Mutating a minibinder against a bacteriocin transport accessory protein

The target was a bacteriocin transport accessory protein from Bacillota, or possibly one domain of it.

Target sequence: MKKIICFLLSILVLWGCSSTDTASKIQIQGIENINYEKLTQNLNSNVKFILYIGRPDCGDCQEFYPILEEYIENHEGSGIYYLNIKDFRDRAKAESATKEEKDFYDNLYKELHFDWTPTIHIISNGKFIKTYQYLDEDYIEIKDREKQKAKRQEFLDQFQVFMDDYFKEDL

The starting design was a helical minibinder of 73 residues: MSVEEQLSPEAREKLHRRYRALLELYPDESEEVRQDRFARYARRALRENGLEPTLDNVEEIYRAMRDYYESNQ

The two are predicted to dock like this:
């Protein structure tokens, strides 16, 4: 009687060690536009996704975007959300802009943890776990054309590694 | 006191240097694109000096750097 009870209690203790579930990875095909409402829903969910923050009228974005397109086109099954912030910026800059429109744009940088476009985030369970930004602060001060070109290539190589770590890890 | 005047002398000198560097690297870009590229540096300088990196503050700093450069051509 007592020996059987002790055995059953030992079995019950072994079932009490459950790990926390990992976030479910969203499968995205190509470059998919996302609006802020849907992005906010994803940020409040137990999901994992990759996010490009940019604008078509941003100079560094214009240089970088073809490289992002080439990566996605050359890697079957890859995909990324695109938050295009152009309209938010245009509203905040308008002569008729309200305080709310200005504050919304200014708060985007804080809420989405970026200070520069283009920016790519990997986000898991509402946490910004890894970030890529094209070019550093000092690249504009490199006077030598070949060193300037080499610096840009360094950032493009880092982009490949960043994206490969996210997409090829599961292969 | 203007936002630009609230920056340290070292931060202002760095911003002047970076404004000139953008002109040298991208001589044919519009002012709108130059202002946009410069915003990164203005935002960083504001934050490092305990100031809010708002769109309005960033634009004020850009105009101050541009006006200084044009007056000293």
């Amino acid at each position: 009687m007592k020996k059987i009870i002790c055995f059953l209690l030992s079995i019950l203790v072994l079932w009490g060690c459950s790990s926390t579930d990992t976030a479910s990875k969203i499968q995205i095909q190509g470059i998919e536009n996302i609006n802020y409402e849907k992005l906010t829903q994803n940020l409040n969910s137990n999901v994992k996704f990759i996010l490009y923050i940019g604008r078509p009228d941003c100079g560094d974005c214009q240089e970088f975007y073809p490289i992002l397109e080439e990566y996605i086109e050359n890697h079957e099954g890859s995909g990324i959300y695109y938050l295009n912030i152009k309209d938010f910026r245009d509203r905040a800059k308008a002569e008729s802009a309200t305080k709310e429109e200005k504050d919304f744009y200014d708060n985007l940088y804080k809420e989405l943890h970026f200070d520069w476009t283009p920016t790519i985030h990997i986000i898991s369970n509402g946490k910004f776990i890894k970030t890529y930004q094209y070019l550093d602060e000092d690249y504009i001060e490199i006077k030598d054309r070949e060193k300037q070109k080499a610096k840009r290539q360094e950032f493009l190589d880092q982009f490949q590694v960043f994206m490969d770590d996210y997409f090829k890890e599961d292969l | 006191m203007s936002v630009e005047e609230q920056l340290s002398p070292e931060a202002r000198e760095k911003l002047h240097r970076r404004y000139r560097a953008l002109l040298e690297l991208y001589p044919d870009e519009s002012e709108e694109v130059r202002q946009d590229r410069f915003a990164r540096y203005a935002r960083r300088a504001l934050r490092e000096n305990g100031l809010e990196p708002t769109l309005d503050n960033v634009e004020e700093i850009y105009r101050a750097m541009r006006d200084y450069y044009e007056s000293n051509q």

The site combined loops and helices rich in charged side chains. One stretch of the target placed acidic D57, D60 and E63 around G59, with basic R55 and R89 nearby. Another region offered the hydrophobic surfaces of W116 and I140 among the acids D115, E137, D138 and E141. A further patch included A92, K93, K102, Y105 and D106.

All structures and binding effects described here were predicted from computer models, and none was measured. Each step mutated the best design so far.

Step 1. With A21F and T54R, predicted binding deteriorated relative to the starting design. On the binder's first helix, F21 kept alanine's contacts with target I140 and E141 and also reached K143. In a binder loop, R54 stayed against target D106 and added salt bridges to it and D103. However, binder Y26 lost its hydrogen bonds to target Y139 and R152. These contacts did not clearly explain the decline, and both mutations were dropped.

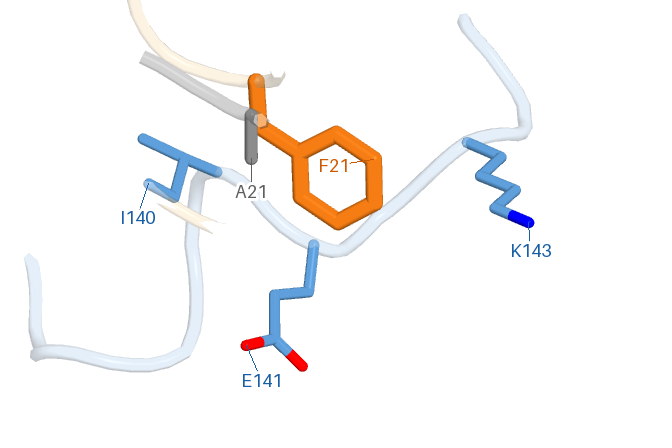
A21F beside target I140, E141 and K143, with the old side chain in gray, the new one in orange and target residues in blue. Only one of the repeated predictions is pictured each time, with dashes for its possible hydrogen bonds; the text counts only contacts that most of the models share.

Step 2. The verdict on D36S was a predicted gain. Aspartate, on the binder's second helix, had formed salt bridges with target R55 and R89. Serine instead nestled against target C58 and hydrogen-bonded to the backbone of G59. Binder R37 gained a salt bridge to target E63 and binder R18 a hydrogen bond to the backbone of target E137, although binder Y26 again lost its hydrogen bonds. A small, neutral side chain probably suited this acidic stretch better than another acid did. D36S was carried forward.

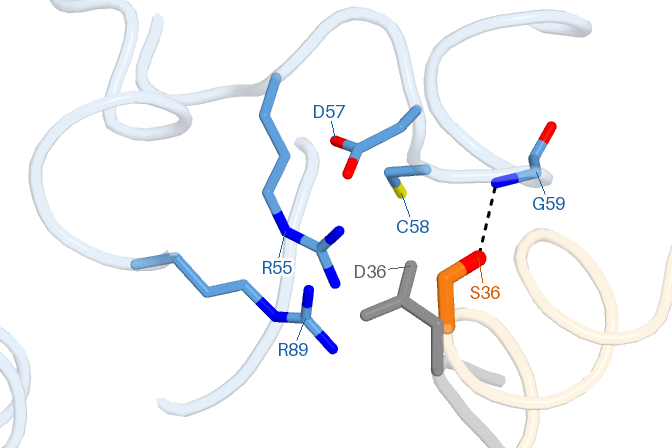
D36S with target R55, D57, C58, G59 and R89.

Step 3. The variant carrying R17N and R37Y looked like a far worse binder in the predictions than the best design so far. Binder R17, on the first helix, had paired with target E141, while binder R37, on the second, had paired with target D60 and E63 and hydrogen-bonded to the backbone of G59. The mutant could not be placed reliably, so its contacts were unknown. Removing positive charges that faced acids was a plausible cause, but the two effects could not be separated. Neither mutation was kept.

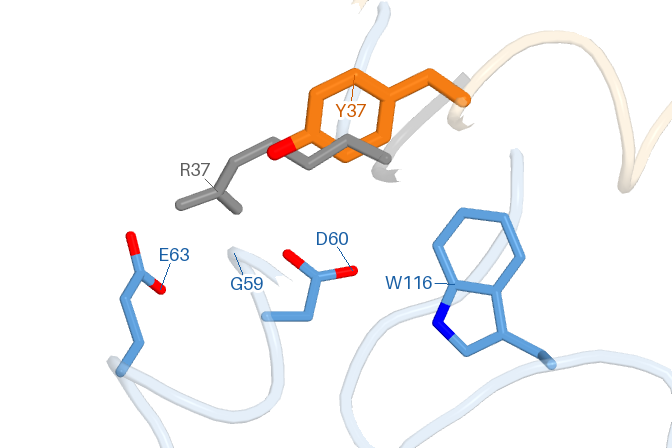
R37Y with target G59, D60, E63 and W116.

Step 4. When R18Q and E24R were introduced into the first helix, predicted binding declined sharply. Binder R18 had lain against target E137 and I140 and formed salt bridges with D138 and E141, whereas binder E24 had only grazed target K143. The mutant adopted a different pose, with its Q18 just brushing target V161 and its R24 pairing with target E154, against Q158 and near the like-charged K151. Losing the R18 network may have unseated the binder, though E24R could also have contributed. Both were discarded.

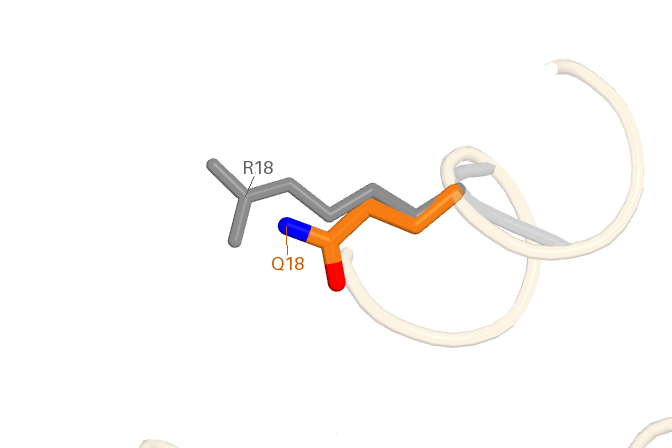
R18Q, with the old binder laid onto the new pose and no target residue close enough to draw.

Step 5. For D56E, the predicted change in binding was essentially nil. Aspartate on the binder's third helix had formed a salt bridge with target K102, but the longer glutamate found no lasting partner. Elsewhere, binder L25 regained contact with target Y139. The salt bridge apparently mattered little, as is common for charge pairs exposed to water. The design retained D56.

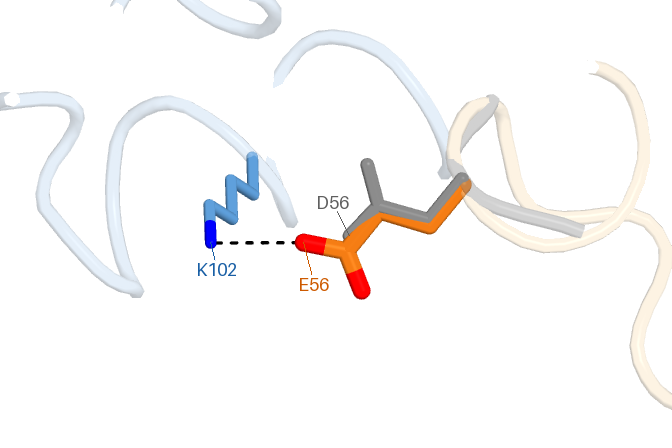
D56E with target K102.

Step 6. With E52Q, modelled binding came out about equal to that of the best design so far. This binder loop residue had made only glancing contact with target K110, and glutamine made no consistent contact at all. There seemed to be little to lose by removing the charge, and the mutation was not adopted.

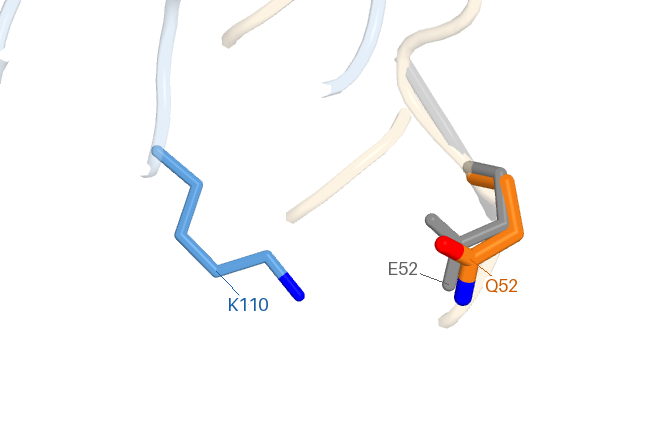
E52Q with target K110.

Step 7. L22M and R43F together made predicted binding deteriorate. On the first helix, methionine rested against target I140 as leucine had. On the second, R43 had touched target Y109 and hydrogen-bonded to the backbone of D115; phenylalanine touched both but could not donate that bond. Binder S36 also switched hydrogen-bonding partners, from target G59 to R55 and D57. Losing a positive, polar group beside acidic D115 may have hurt, but neither mutation was tested alone. Both were left behind.

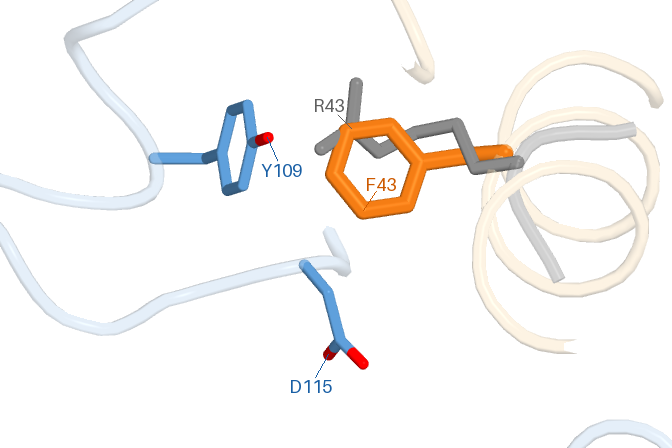
R43F with target Y109 and D115.

Step 8. The computed verdict on Y41L was neutral. Leucine on the second helix covered target E137 and I140, as tyrosine had, suggesting that the aromatic ring was not essential. Binder Y26 gained contacts with target Y139 and R152, while binder R18 lost its hydrogen bond to the backbone of target E137. The design kept Y41.

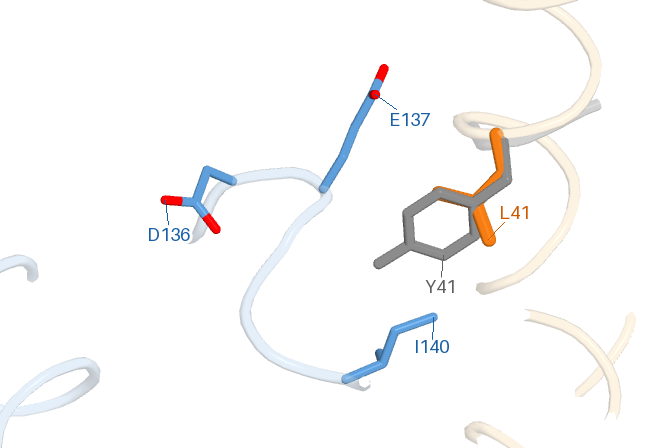
Y41L with target D136, E137 and I140.

Step 9. The R37Q variant was predicted to be a far worse binder than the best design so far. Arginine had lain across target G59, bonded to its backbone and formed salt bridges with D60 and E63. Glutamine, shorter and uncharged, held no stable contact, and binder S36 and R40 lost hydrogen bonds to the target backbone. As a lone mutation, this was good evidence that arginine's reach and charge helped anchor the second helix. R37 stayed.

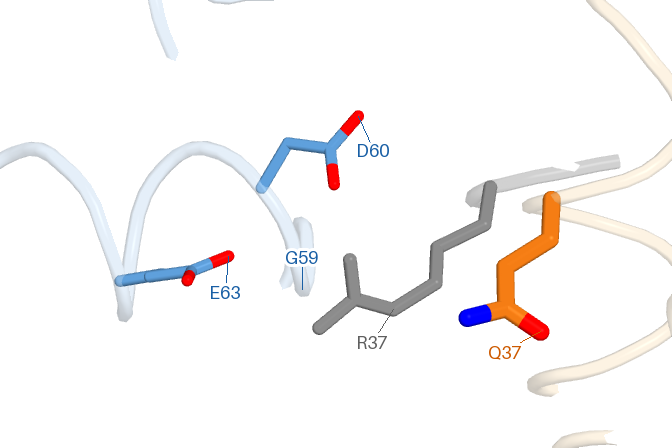
R37Q with target G59, D60 and E63.

Step 10. When E32D was introduced into the second helix, predicted binding held steady. Glutamate had scarcely reached target D57. Aspartate formed salt bridges with target R89 and K93 but also sat close to the negative D57, so attraction and repulsion may have cancelled. The mutation was set aside.

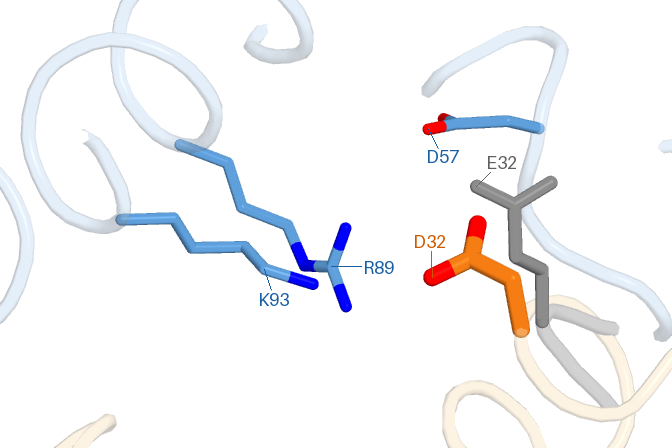
E32D with target D57, R89 and K93.

Step 11. For L25E with L55M, the models showed no real change in binding. On the first helix, L25 had touched target I140 and Q148; glutamate kept the I140 contact and paired with target R145 and R152. On the third helix, methionine reproduced leucine's contacts with target A92, K93 and Y105 and its backbone hydrogen bond to D106. The new salt bridges may only have repaid the cost of drawing charged groups out of water. Neither mutation was retained.

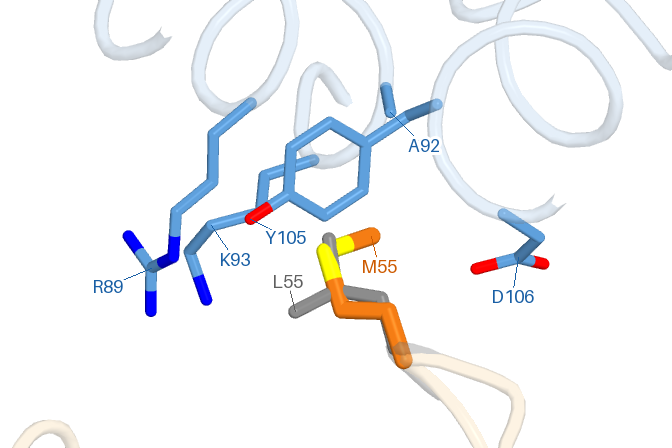
L55M with target R89, A92, K93, Y105 and D106.

Step 12. With L25Q and R40N, predicted binding came out stronger than for the best design so far. Q25 preserved leucine's contact with target I140 and added hydrogen bonds to that residue's backbone and to Q148. On the second helix, N40 gave up arginine's salt bridge to target D60 and its bond to the L135 backbone, but stayed against W116 and bonded to the T117 backbone. Binder Y41 also reached target W116, and binder S36 and R44 gained hydrogen bonds to the target's D57 backbone and Q133, respectively. The neutral amides may have allowed a closer fit, although neither could be credited alone. Both were carried forward alongside D36S.

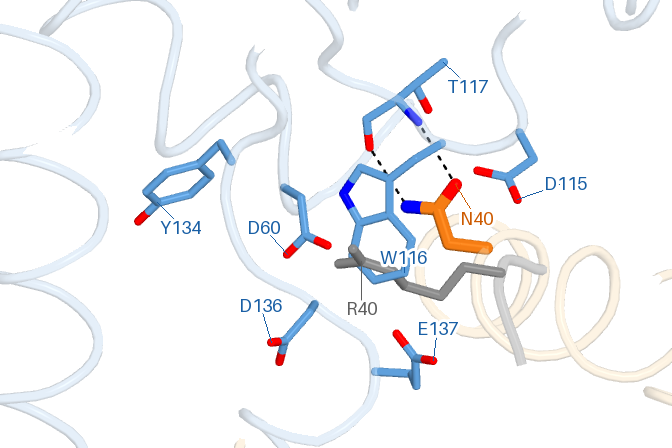
R40N with target D60, D115, W116, T117, Y134, D136 and E137.

Step 13. Adding A21V and R37Y caused predicted binding to deteriorate. Valine touched target I140, as alanine had. Tyrosine spread over target D57, C58 and G59 and hydrogen-bonded to Q62, but arginine's salt bridges to D60 and E63 were gone. Binder Q25 also lost its hydrogen bonds. The result fitted a need for positive charge at binder position 37, though valine may have shared the blame. Both mutations were rejected.

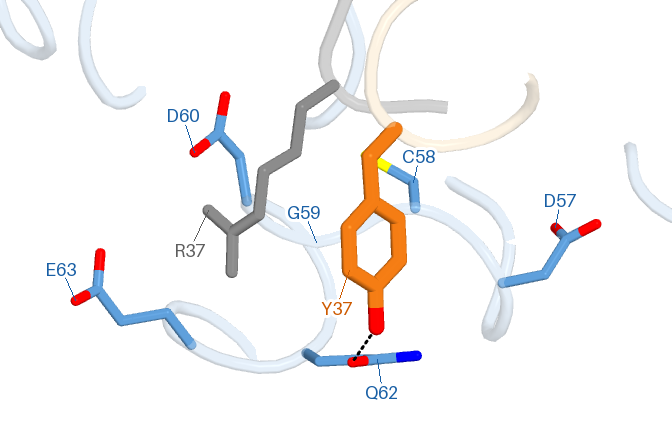
R37Y with target D57, C58, G59, D60, Q62 and E63.

Step 14. The pairing of E32R and L55G was predicted to be neutral. At binder position 32, arginine turned an unfavorable approach to target D57 into salt bridges with D57 and D90, but came near the positive K86 and R89. Glycine lost leucine's contacts with target A92, K93 and Y105 while keeping the backbone hydrogen bond to D106. Either the leucine side chain contributed little or R32 made up for its absence. Neither mutation was taken forward.

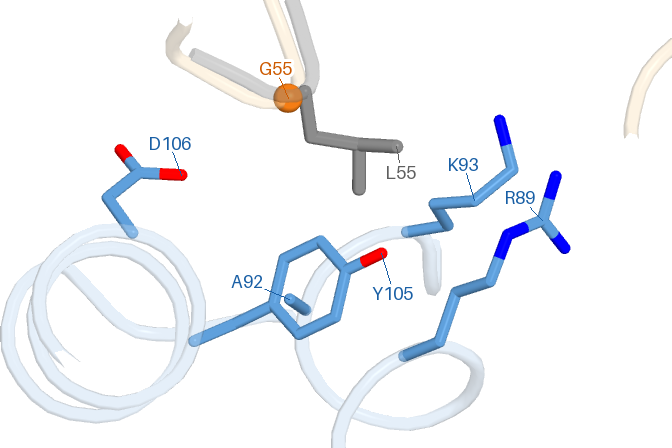
L55G with target R89, A92, K93, Y105 and D106.

Step 15. The V33T variant looked like neither a better nor a worse binder in the models. Valine on the second helix had only skimmed target D57 and G59, and the similarly sized threonine skimmed those and Q62. Its hydroxyl gained no hydrogen bond to the target, and V33 remained.

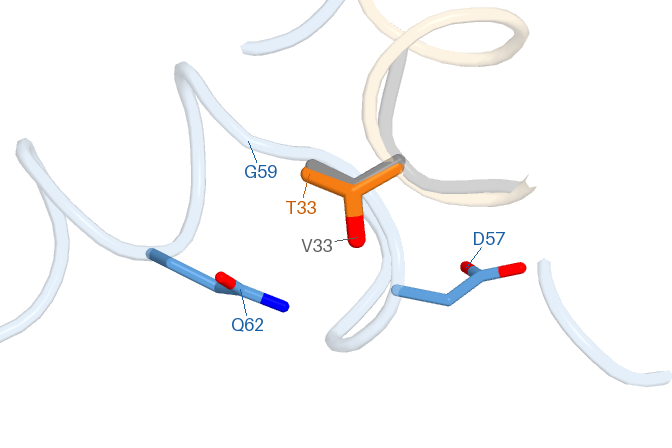
V33T with target D57, G59 and Q62.

The best design overall came from step 12 and carried L25Q, D36S and R40N. It had a confidently modelled interface and was predicted to bind far better than the starting design.

Final sequence: MSVEEQLSPEAREKLHRRYRALLEQYPDESEEVRQSRFANYARRALRENGLEPTLDNVEEIYRAMRDYYESNQ

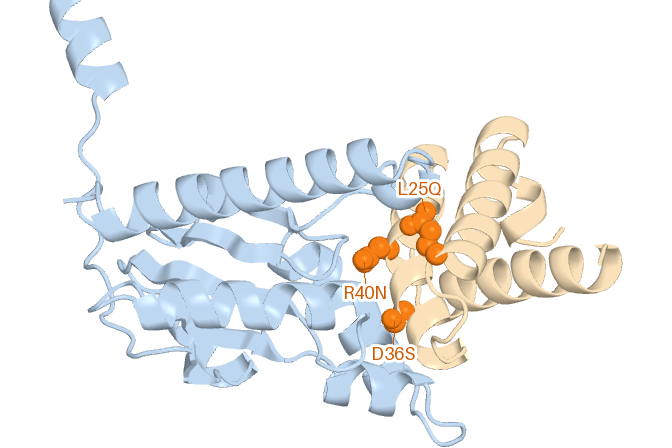
The whole final complex, with the target in pale blue, the binder in pale orange and the side chains that differ from the start as orange spheres.

Against this target, the predictions favored arginines facing the acidic clusters. The clearest case was binder R37, opposite target D60 and E63. Binder R18, opposite target D138 and E141, probably mattered too, as may binder R17 and R43, though these were only changed alongside other residues. Around those charges, the models preferred neutral side chains able to hydrogen-bond to the target backbone: a small serine at binder position 36 and, as a pair, glutamine at 25 and asparagine at 40. Binder A21, L22 and Y41 supplied hydrophobic contact with target I140, with leucine an acceptable substitute at 41.

Binder positions 32, 33, 52, 55 and 56 tolerated the mutations tried, with no predicted benefit. The predictions argued against removing the anchoring arginines, against an acid at 36 and, more tentatively, against enlarging A21. Extra salt bridges around the edges of the site were not enough to improve predicted binding.